The starting design is a 65-residue minibinder that lays two helices against a phosphohydrolase from Microbacteriaceae, possibly one domain of a larger protein.

Target: MTDDTWLRGDWMQTHTGRRFYPRDPRPEEVDPEDIAHALSLLCRYGGHVDRFYSVAEHCVLMSQAVAPDNAIYALLHDATEAYVCDVPRPLKKQLDGYQEIEARVWFAVAMRFHVELTLPAEVHEADNRILLNEREALFSRAEPWPSLDGLTPLPVTVTGWAPADAERHYLDRLEELMA

Starting design: GLSKEEREQYYRAQEEFVKTKKKLREVEENADDDDEDDLDEIDYLKVILKVLESIIKALMKKMSQ

Backbone model:
């Protein structure tokens, strides 16, 4: 049994000039500008797409496709990736401690934005459906994805926004939803 | 003692622990043992509970110092 005492560990430099401690995240150290900036530069699918597609665009599109009350959860559902990166699911389960660290970061993010810790079911459903939109737009040489059988796409268009545009859209959407 | 921010974390973690434990019981009662999505949700909720418990314990220890 490990001691759960506060060990901050090493830190990473964020875009706004903050120190962020992934093993001891604090809500007051979570900055929406850091999140939008980092997510706008992270390419989904580990970069194996035909063209750039950011985590920020993914989140904005989802927020536009769910019910208004759930939009903030769609926008924020991958905010932890600003700090822990977008790790493919096959790797994530093999990295000891990663899921615990990500959950700690999510708790800090949820507190910072005053949202519930549990994501609505509609957000999970949208996250699966958008895979249809993304696969069609971003992969010209793909094997069949059986997990997509029976799903319908979201009413969104995958554009491949440049990072600066994705960052602006993410911040604008966040400000709109926090108003 | 705890800062204002740490006190807020402590009370929020306690609230979320109760909510998450209730959710886990509900999911476990209704889970199909052969449904991979149900099993994944149970595993996720257990990770959340582990994290919340560790946050609560760390802040309790700091409070007593």
């Amino acid at each position: 049994m490990t001691d759960d005492t506060w060990l901050r560990g090493d830190w990473m430099q964020t875009h706004t000039g903050r120190r962020f401690y992934p093993r001891d995240p604090r809500p007051e150290e979570v900055d929406p500008e850091d999140i939008a900036h980092a997510l706008s530069l992270l390419c989904r699918y580990g970069g194996h797409v035909d063209r750039f597609y950011s985590v920020a665009e993914h989140c904005v599109l989802m927020s536009q496709a769910v019910a208004p009350d759930n939009a903030i959860y769609a926008l924020l559902h991958d905010a932890t990736e600003a700090y822990v990166c977008d790790v493919p699911r096959p790797l994530k389960k093999q990295l000891d401690g990663y899921q615990e660290i990500e959950a700690r970061v999510w708790f800090a993010v949820a507190m910072r934005f005053h949202v519930e810790l549990t994501l609505p079911a509609e957000v999970h459903e949208a996250d699966n459906r958008i895979l249809l939109n993304e696969r069609e737009a971003l992969f010209s040489r793909a094997e069949p994805w059986p997990s997509l059988d029976g799903l319908t796409p979201l009413p969104v268009t995958v554009t491949g926004w440049a990072p600066a545009d994705a960052e602006r859209h993410y911040l604008d959407r966040l400000e709109e939803l926090m108003a | 003692g705890l800062s204002k921010e740490e006190r807020e974390q402590y009370y929020r973690a306690q609230e979320e622990f109760v909510k998450t434990k209730k959710k886990l019981r509900e999911v476990e009662e209704n889970a199909d043992d052969d449904d991979e999505d149900d099993l994944d949700e149970i595993d996720y909720l257990k990770v959340i509970l582990k994290v919340l418990e560790s946050i609560i314990k760390a802040l309790m220890k700091k409070m007593s110092q």

Helix 1 runs past target Arg26, Phe107 and Met111 to the loop carrying Glu116 and Leu117, while helix 2 rests on the target helix spanning Glu100 to Phe107. All structures and binding changes here come from computer prediction, not laboratory measurement.

The first step makes E6S, E16K and I55K. Binder Glu6 pairs with target Arg26, Glu16 touches target Leu117 near Glu116, and Ile55 packs against target Phe107. Predicted binding is greatly reduced, with no reliable placement of the binder. Losing a salt bridge and putting charge against an aromatic ring may both contribute.

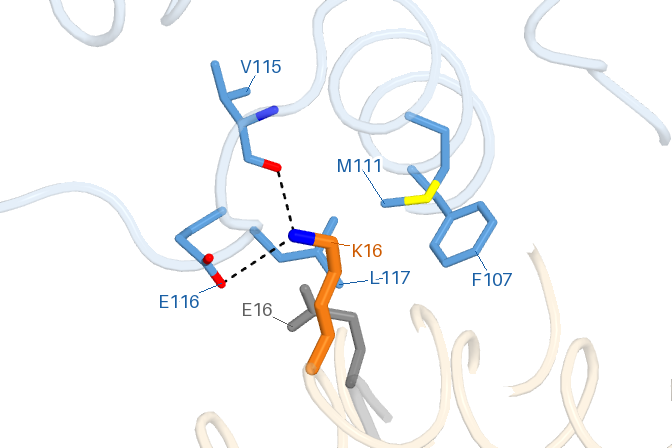
E16K near target Glu116 and Leu117, with the old side chain gray, the new one orange and target residues blue. The close-ups each come from a single predicted structure, whose polar contacts are dashed; the discussion ignores those that don't recur across predictions.

Next come L45Y and V51A in helix 2. Leu45 has no consistent contact, and Val51 sits against target Glu100, Ala103 and Arg104. This variant is a better predicted binder and becomes the current lead. Tyr45 grazes target Thr118, while Ala51 touches only target Ala103. A smaller side chain may let the helices settle together.

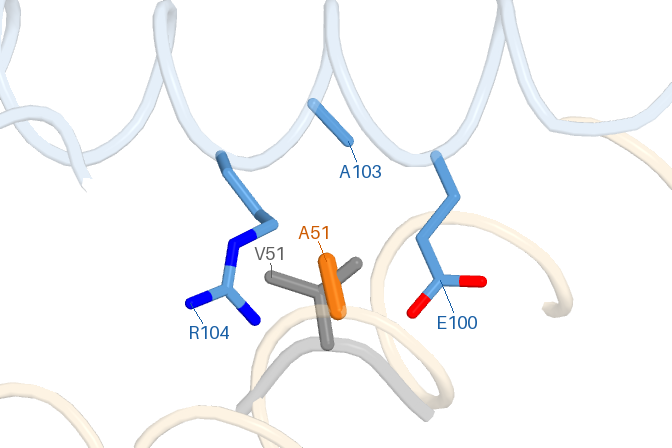
V51A beside target Glu100, Ala103 and Arg104.

E5N and T20V alter helix 1, where Glu5 lies against target Glu28 and Thr20 brushes target Leu117. The pair is predicted to stabilize the complex and is carried forward. Asn5 keeps its contact without the negative charge, and Val20 packs against target Leu117 and Thr118. Binder Glu16 also gains a hydrogen bond to the Leu117 backbone. Less repulsion and better nonpolar packing could both help.

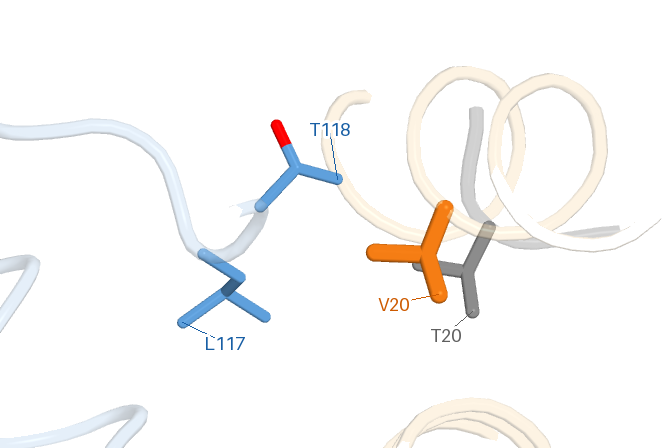
T20V beside target Leu117 and Thr118.

The following step combines V20D, D37Q and I55R. Val20 covers target Leu117 and Thr118, Asp37 bonds to target Arg89 and Asn128, and Ile55 meets target Arg104 and Phe107. These mutations are predicted to be severely deleterious, and the binding mode becomes uncertain. Two nonpolar contact residues turn charged and a salt bridge partner disappears, all plausibly costly.

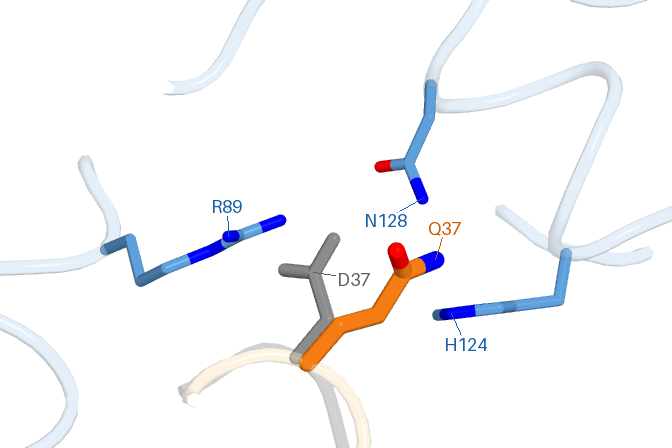
D37Q near target Arg89, His124 and Asn128, with the variant laid onto the earlier design's pose.

Y45F, I48Y and K62E follow. In the current lead, Tyr45 packs against target Thr118 and hydrogen-bonds to the Leu119 backbone. Ile48 skims target Ala103, Trp106 and Leu117, and Lys62 pairs with target Asp4. The result is a much poorer predicted binder. Tyr48 hydrogen-bonds to target Trp106 and Glu62 touches target Trp6, but binder Phe45 and Val20 lose the loop. The added bulk or missing hydroxyl may unseat it.

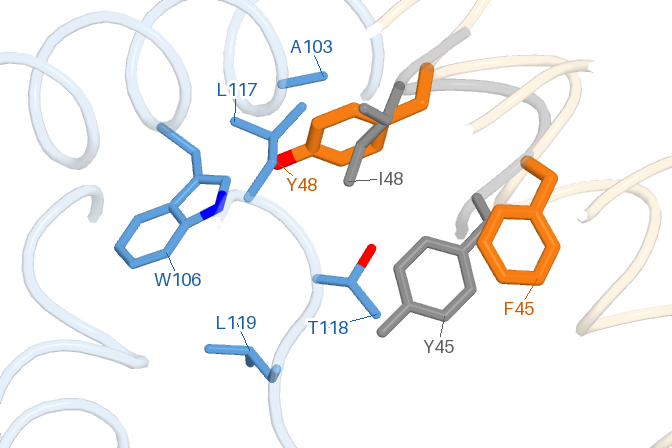
I48Y and Y45F near target Ala103, Trp106 and Leu117 to Leu119.

Y45F is then paired with A13S. Ala13 rests on target Phe107, and Tyr45 bonds to the target's Leu119 backbone. Predicted binding is reduced. Ser13 and Phe45 still pack, but that bond is gone, and binder Glu16 and Val20 again lose contacts with the loop. The repeated pattern suggests that the tyrosine hydroxyl helps anchor this region.

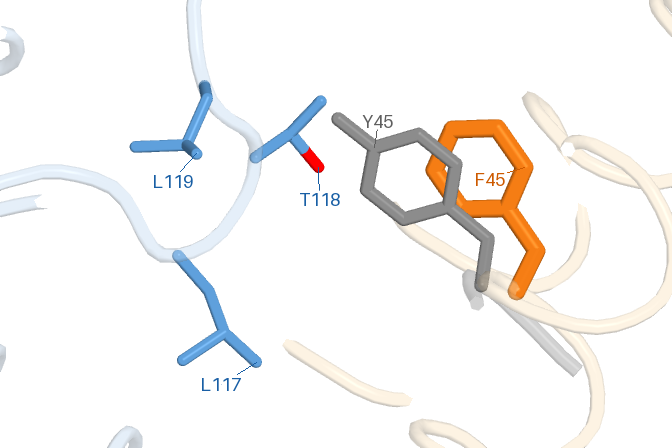
Y45F beside target Leu117, Thr118 and Leu119.

D37Y, I48V and A51I all fall in helix 2. Asp37 bonds to target Arg89 and Asn128, Ile48 lightly touches target Ala103, Trp106 and Leu117, and Ala51 meets Ala103. The combination is predicted to diminish binding. Tyr37 only grazes target His124, and Val48 misses Trp106. Ile51 adds contacts with target Glu100 and Arg104, yet its bulk may push the helices apart.

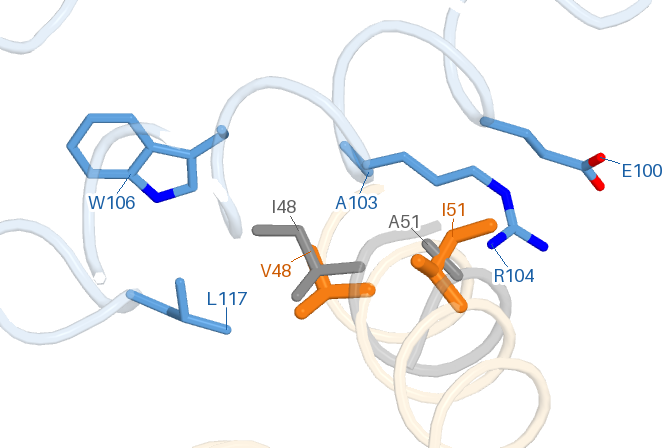
A51I and I48V near target Glu100, Ala103, Arg104, Trp106 and Leu117.

Another step introduces E8D, A51D and L52F. Glu8 brushes target Met111, Ala51 faces target Ala103, and Leu52 lies against target Phe107 and Leu117. Together they are predicted to destabilize the complex greatly, leaving no dependable structure. Asp51 would bury charge near target Glu100, and Phe52 may crowd its neighbors.

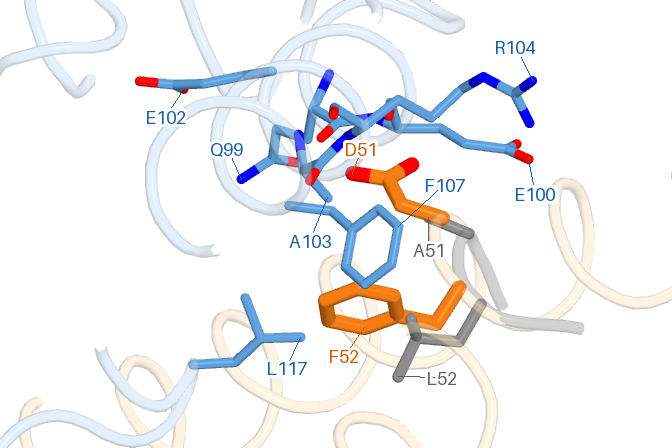
A51D and L52F near target Glu100, Ala103, Phe107 and Leu117, with the variant laid onto the earlier design's pose.

With N5S, E6Y and Y44N, the affected contacts are binder Asn5 on target Glu28, Glu6 on target Arg26, and Tyr44 on target Leu119. This is a poorer predicted binder. Ser5 and Asn44 lose their partners, and Tyr6 only skims Arg26. Shorter side chains and the lost salt bridge probably leave the edges less secure.

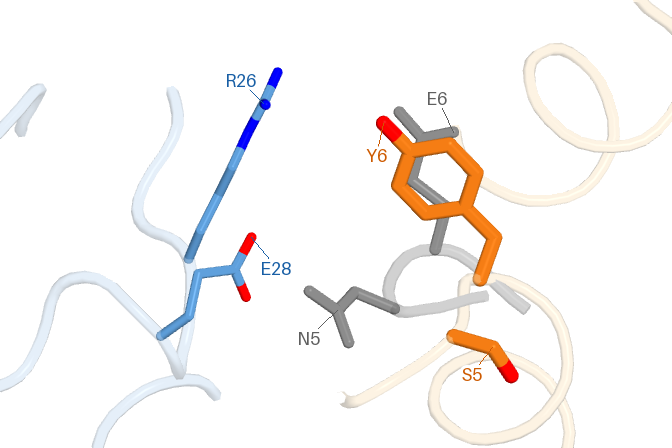
E6Y and N5S near target Arg26 and Glu28.

K23E and E36F replace Lys23, which packs against target Thr118, and Glu36, which grazes target Lys93. The mutations are predicted to be deleterious. Glu23 hydrogen-bonds to Thr118 and Phe36 finds no partner, while binder Glu16 and Val20 lose contacts with target Leu117. The new bond may come at the expense of the loop's overall fit.

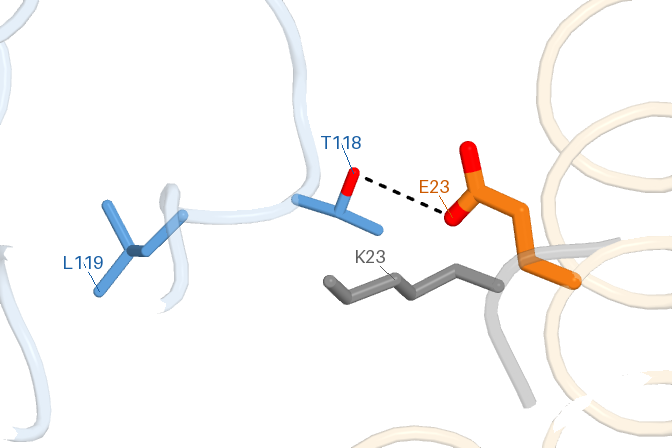
K23E beside target Thr118 and Leu119.

The next mutations are Q9M, E16Q and I48L. Gln9 touches target Pro27 and Met111, Glu16 bonds to the target's Leu117 backbone, and Ile48 skims target Ala103, Trp106 and Leu117. Predicted binding is improved, making this the current lead. Met9 additionally reaches target Arg26 and Phe107, and Leu48 packs more fully. Gln16 keeps the backbone bond and adds one to target Glu116. Fuller nonpolar packing and a neutral donor beside an acid are plausible reasons, though their shares cannot be separated.

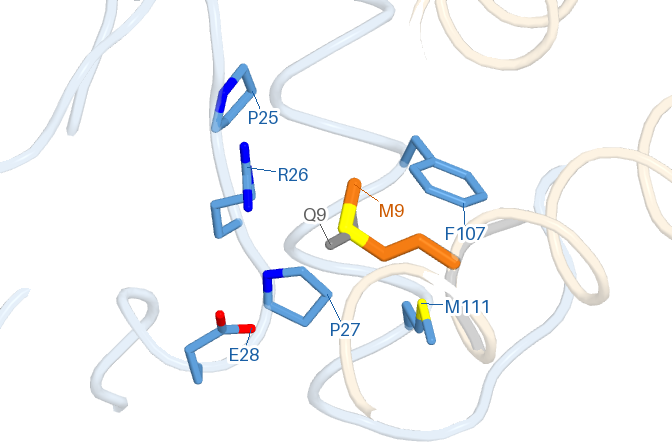
Q9M among target Arg26, Pro27, Phe107 and Met111.

K19E and D40T change two salt-bridging residues: Lys19 pairs with target Glu116, and Asp40 with target Arg89 and Lys93. The variant is predicted to destabilize the complex. Glu19 makes no lasting contact, Thr40 only brushes its partners, and binder Asp37 lets go of target His124 and Asn128. Lost charge complementarity is the likely cause.

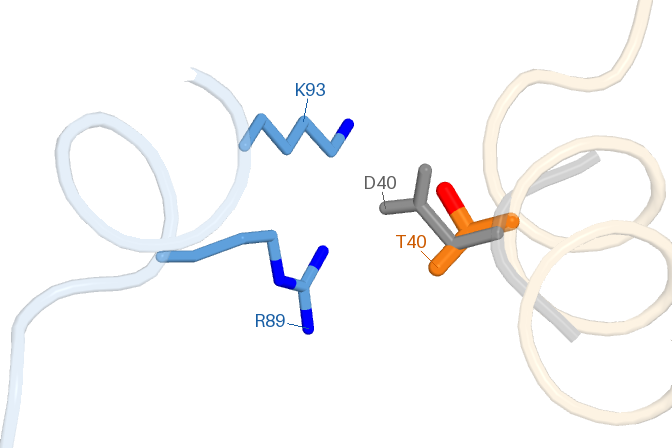
D40T near target Arg89 and Lys93.

N5M, L48I and L59T come next. Asn5 meets target Glu28, Leu48 packs against target Ala103, Trp106 and Leu117, and Leu59 has no regular partner. Predicted binding is essentially unchanged, and the current lead stays. Met5 adds target Pro27, Ile48 packs more loosely, and Thr59 remains free. Either these differences offset one another or each matters little.

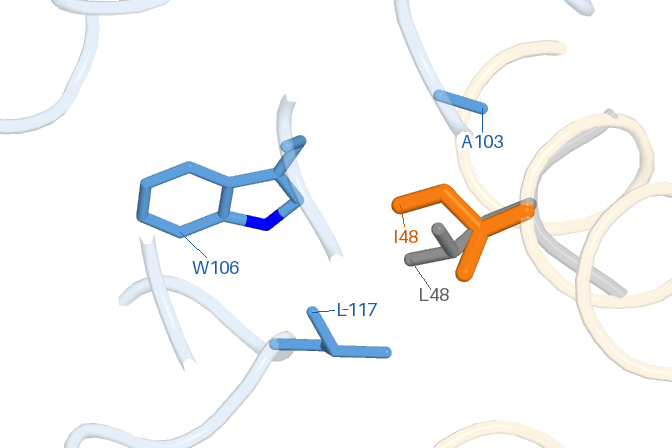
L48I beside target Ala103, Trp106 and Leu117.

In the step with R12A and I55L, Arg12 starts out against target Phe107 and Met111, bonded to the Val115 backbone and Glu116. Ile55 touches target Arg104 and Phe107. The pair is predicted to be neutral and is not kept. Both replacements retain the packing, although Ala12 gives up the polar bonds. Nonpolar cover may matter more here than those bonds.

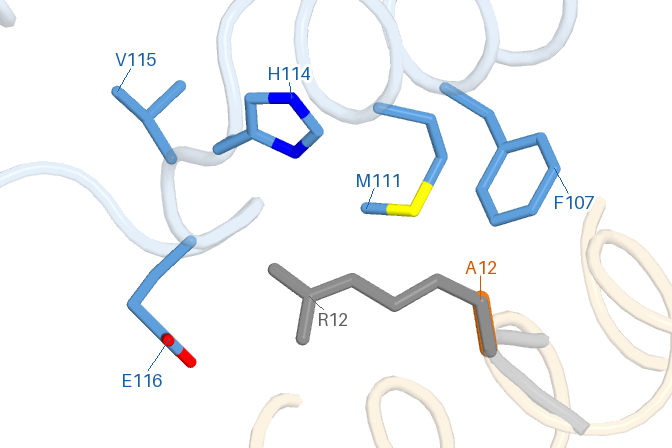
R12A near target Phe107, Met111, Val115 and Glu116.

V20Y and D37S replace Val20, which rests on target Leu117, and Asp37, which hydrogen-bonds to target His124 and Asn128. They are predicted to diminish binding. Tyr20 forms hydrogen bonds with target Thr118, but Ser37 loses contact and binder Arg12 and Gln16 lose hydrogen bonds to the loop. The large ring may displace its neighbors.

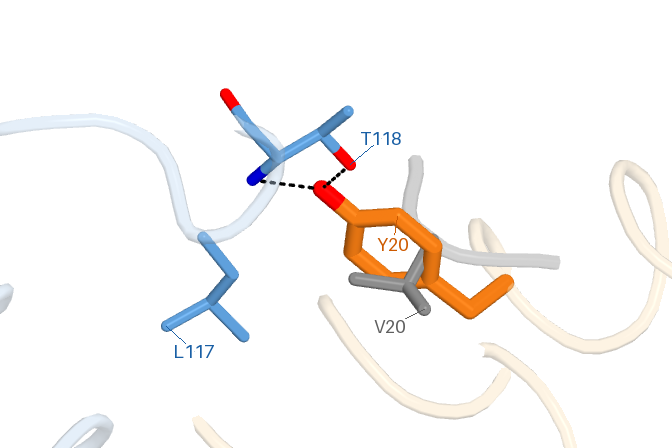
V20Y beside target Leu117 and Thr118.

E8G and A13R act on helix 1, where Glu8 grazes target Met111 and Ala13 sits on target Phe107. A poorer predicted binder results. Gly8 loses contact and Arg13 still meets Phe107, while binder Asn5 and Glu6 leave target Glu28 and Arg26. Glycine may loosen the helix, or arginine may shift it.

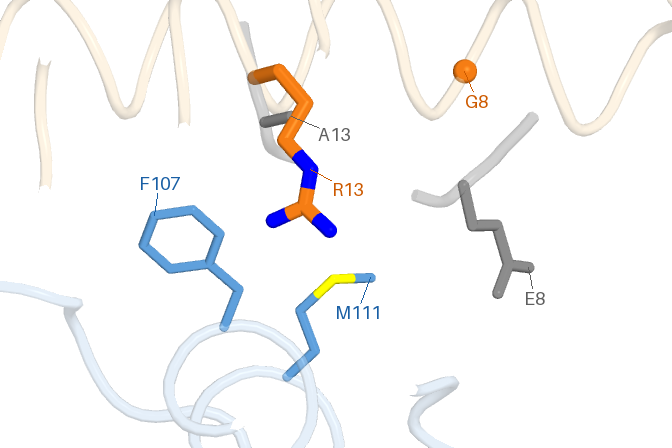
A13R and E8G near target Phe107 and Met111.

D37H, L52F and K62R alter helix 2. Asp37 bonds to target His124 and Asn128, Leu52 packs against target Phe107 and Leu117, and Lys62 brushes target Asp4. Predicted binding is sharply reduced. His37 loses the hydrogen bonds, and Arg62 pairs with target Asp24 but approaches the positive Arg26. Phe52 keeps its partners, yet binder Val20 and Tyr45 lose loop contacts, again suggesting crowding.

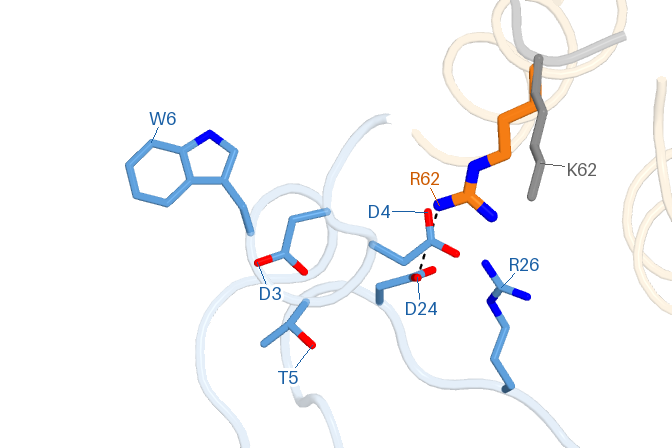
K62R near target Asp4, Asp24 and Arg26.

The best design overall carries E5N, Q9M, E16Q, T20V, L45Y, I48L and V51A. It is a far better predicted binder than the start, with a confidently modelled interface.

Final design: GLSKNEREMYYRAQEQFVKVKKKLREVEENADDDDEDDLDEIDYYKVLLKALESIIKALMKKMSQ

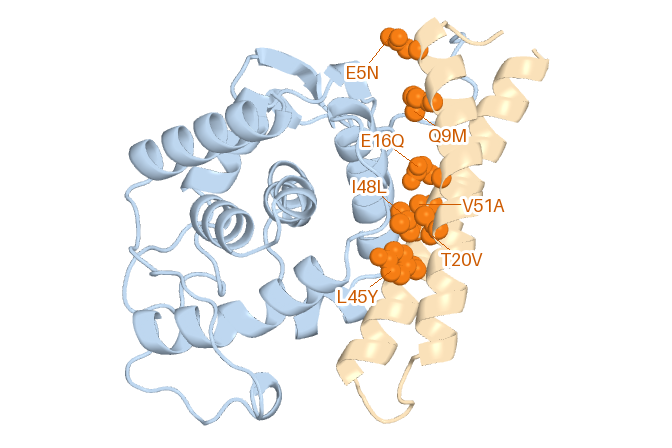
The final complex, with the target pale blue, the binder pale orange and side chains that differ from the start as orange spheres.

Because mutations always came in groups, the preferences at individual positions are inferences. The predictions favor nonpolar cover over target Ala103, Trp106, Phe107, Met111 and Leu117: methionine at binder position 9, alanine at 13 and 51, valine at 20, leucine at 52, and leucine or isoleucine at 48 and 55. Along the target loop from Glu116 to Leu119, they favor binder Gln16, Lys19 and Tyr45 with its hydroxyl. At the edges, they favor binder Glu6 facing target Arg26, Asp40 facing target Arg89 and Lys93, and Asp37 facing target His124 and Asn128. Binder positions 5 and 12 appear more tolerant. The predictions argue against charge at binder positions 13, 20, 51 and 55, aromatic rings at 20, 48 and 52, and new contacts gained by loosening the hold on the target loop.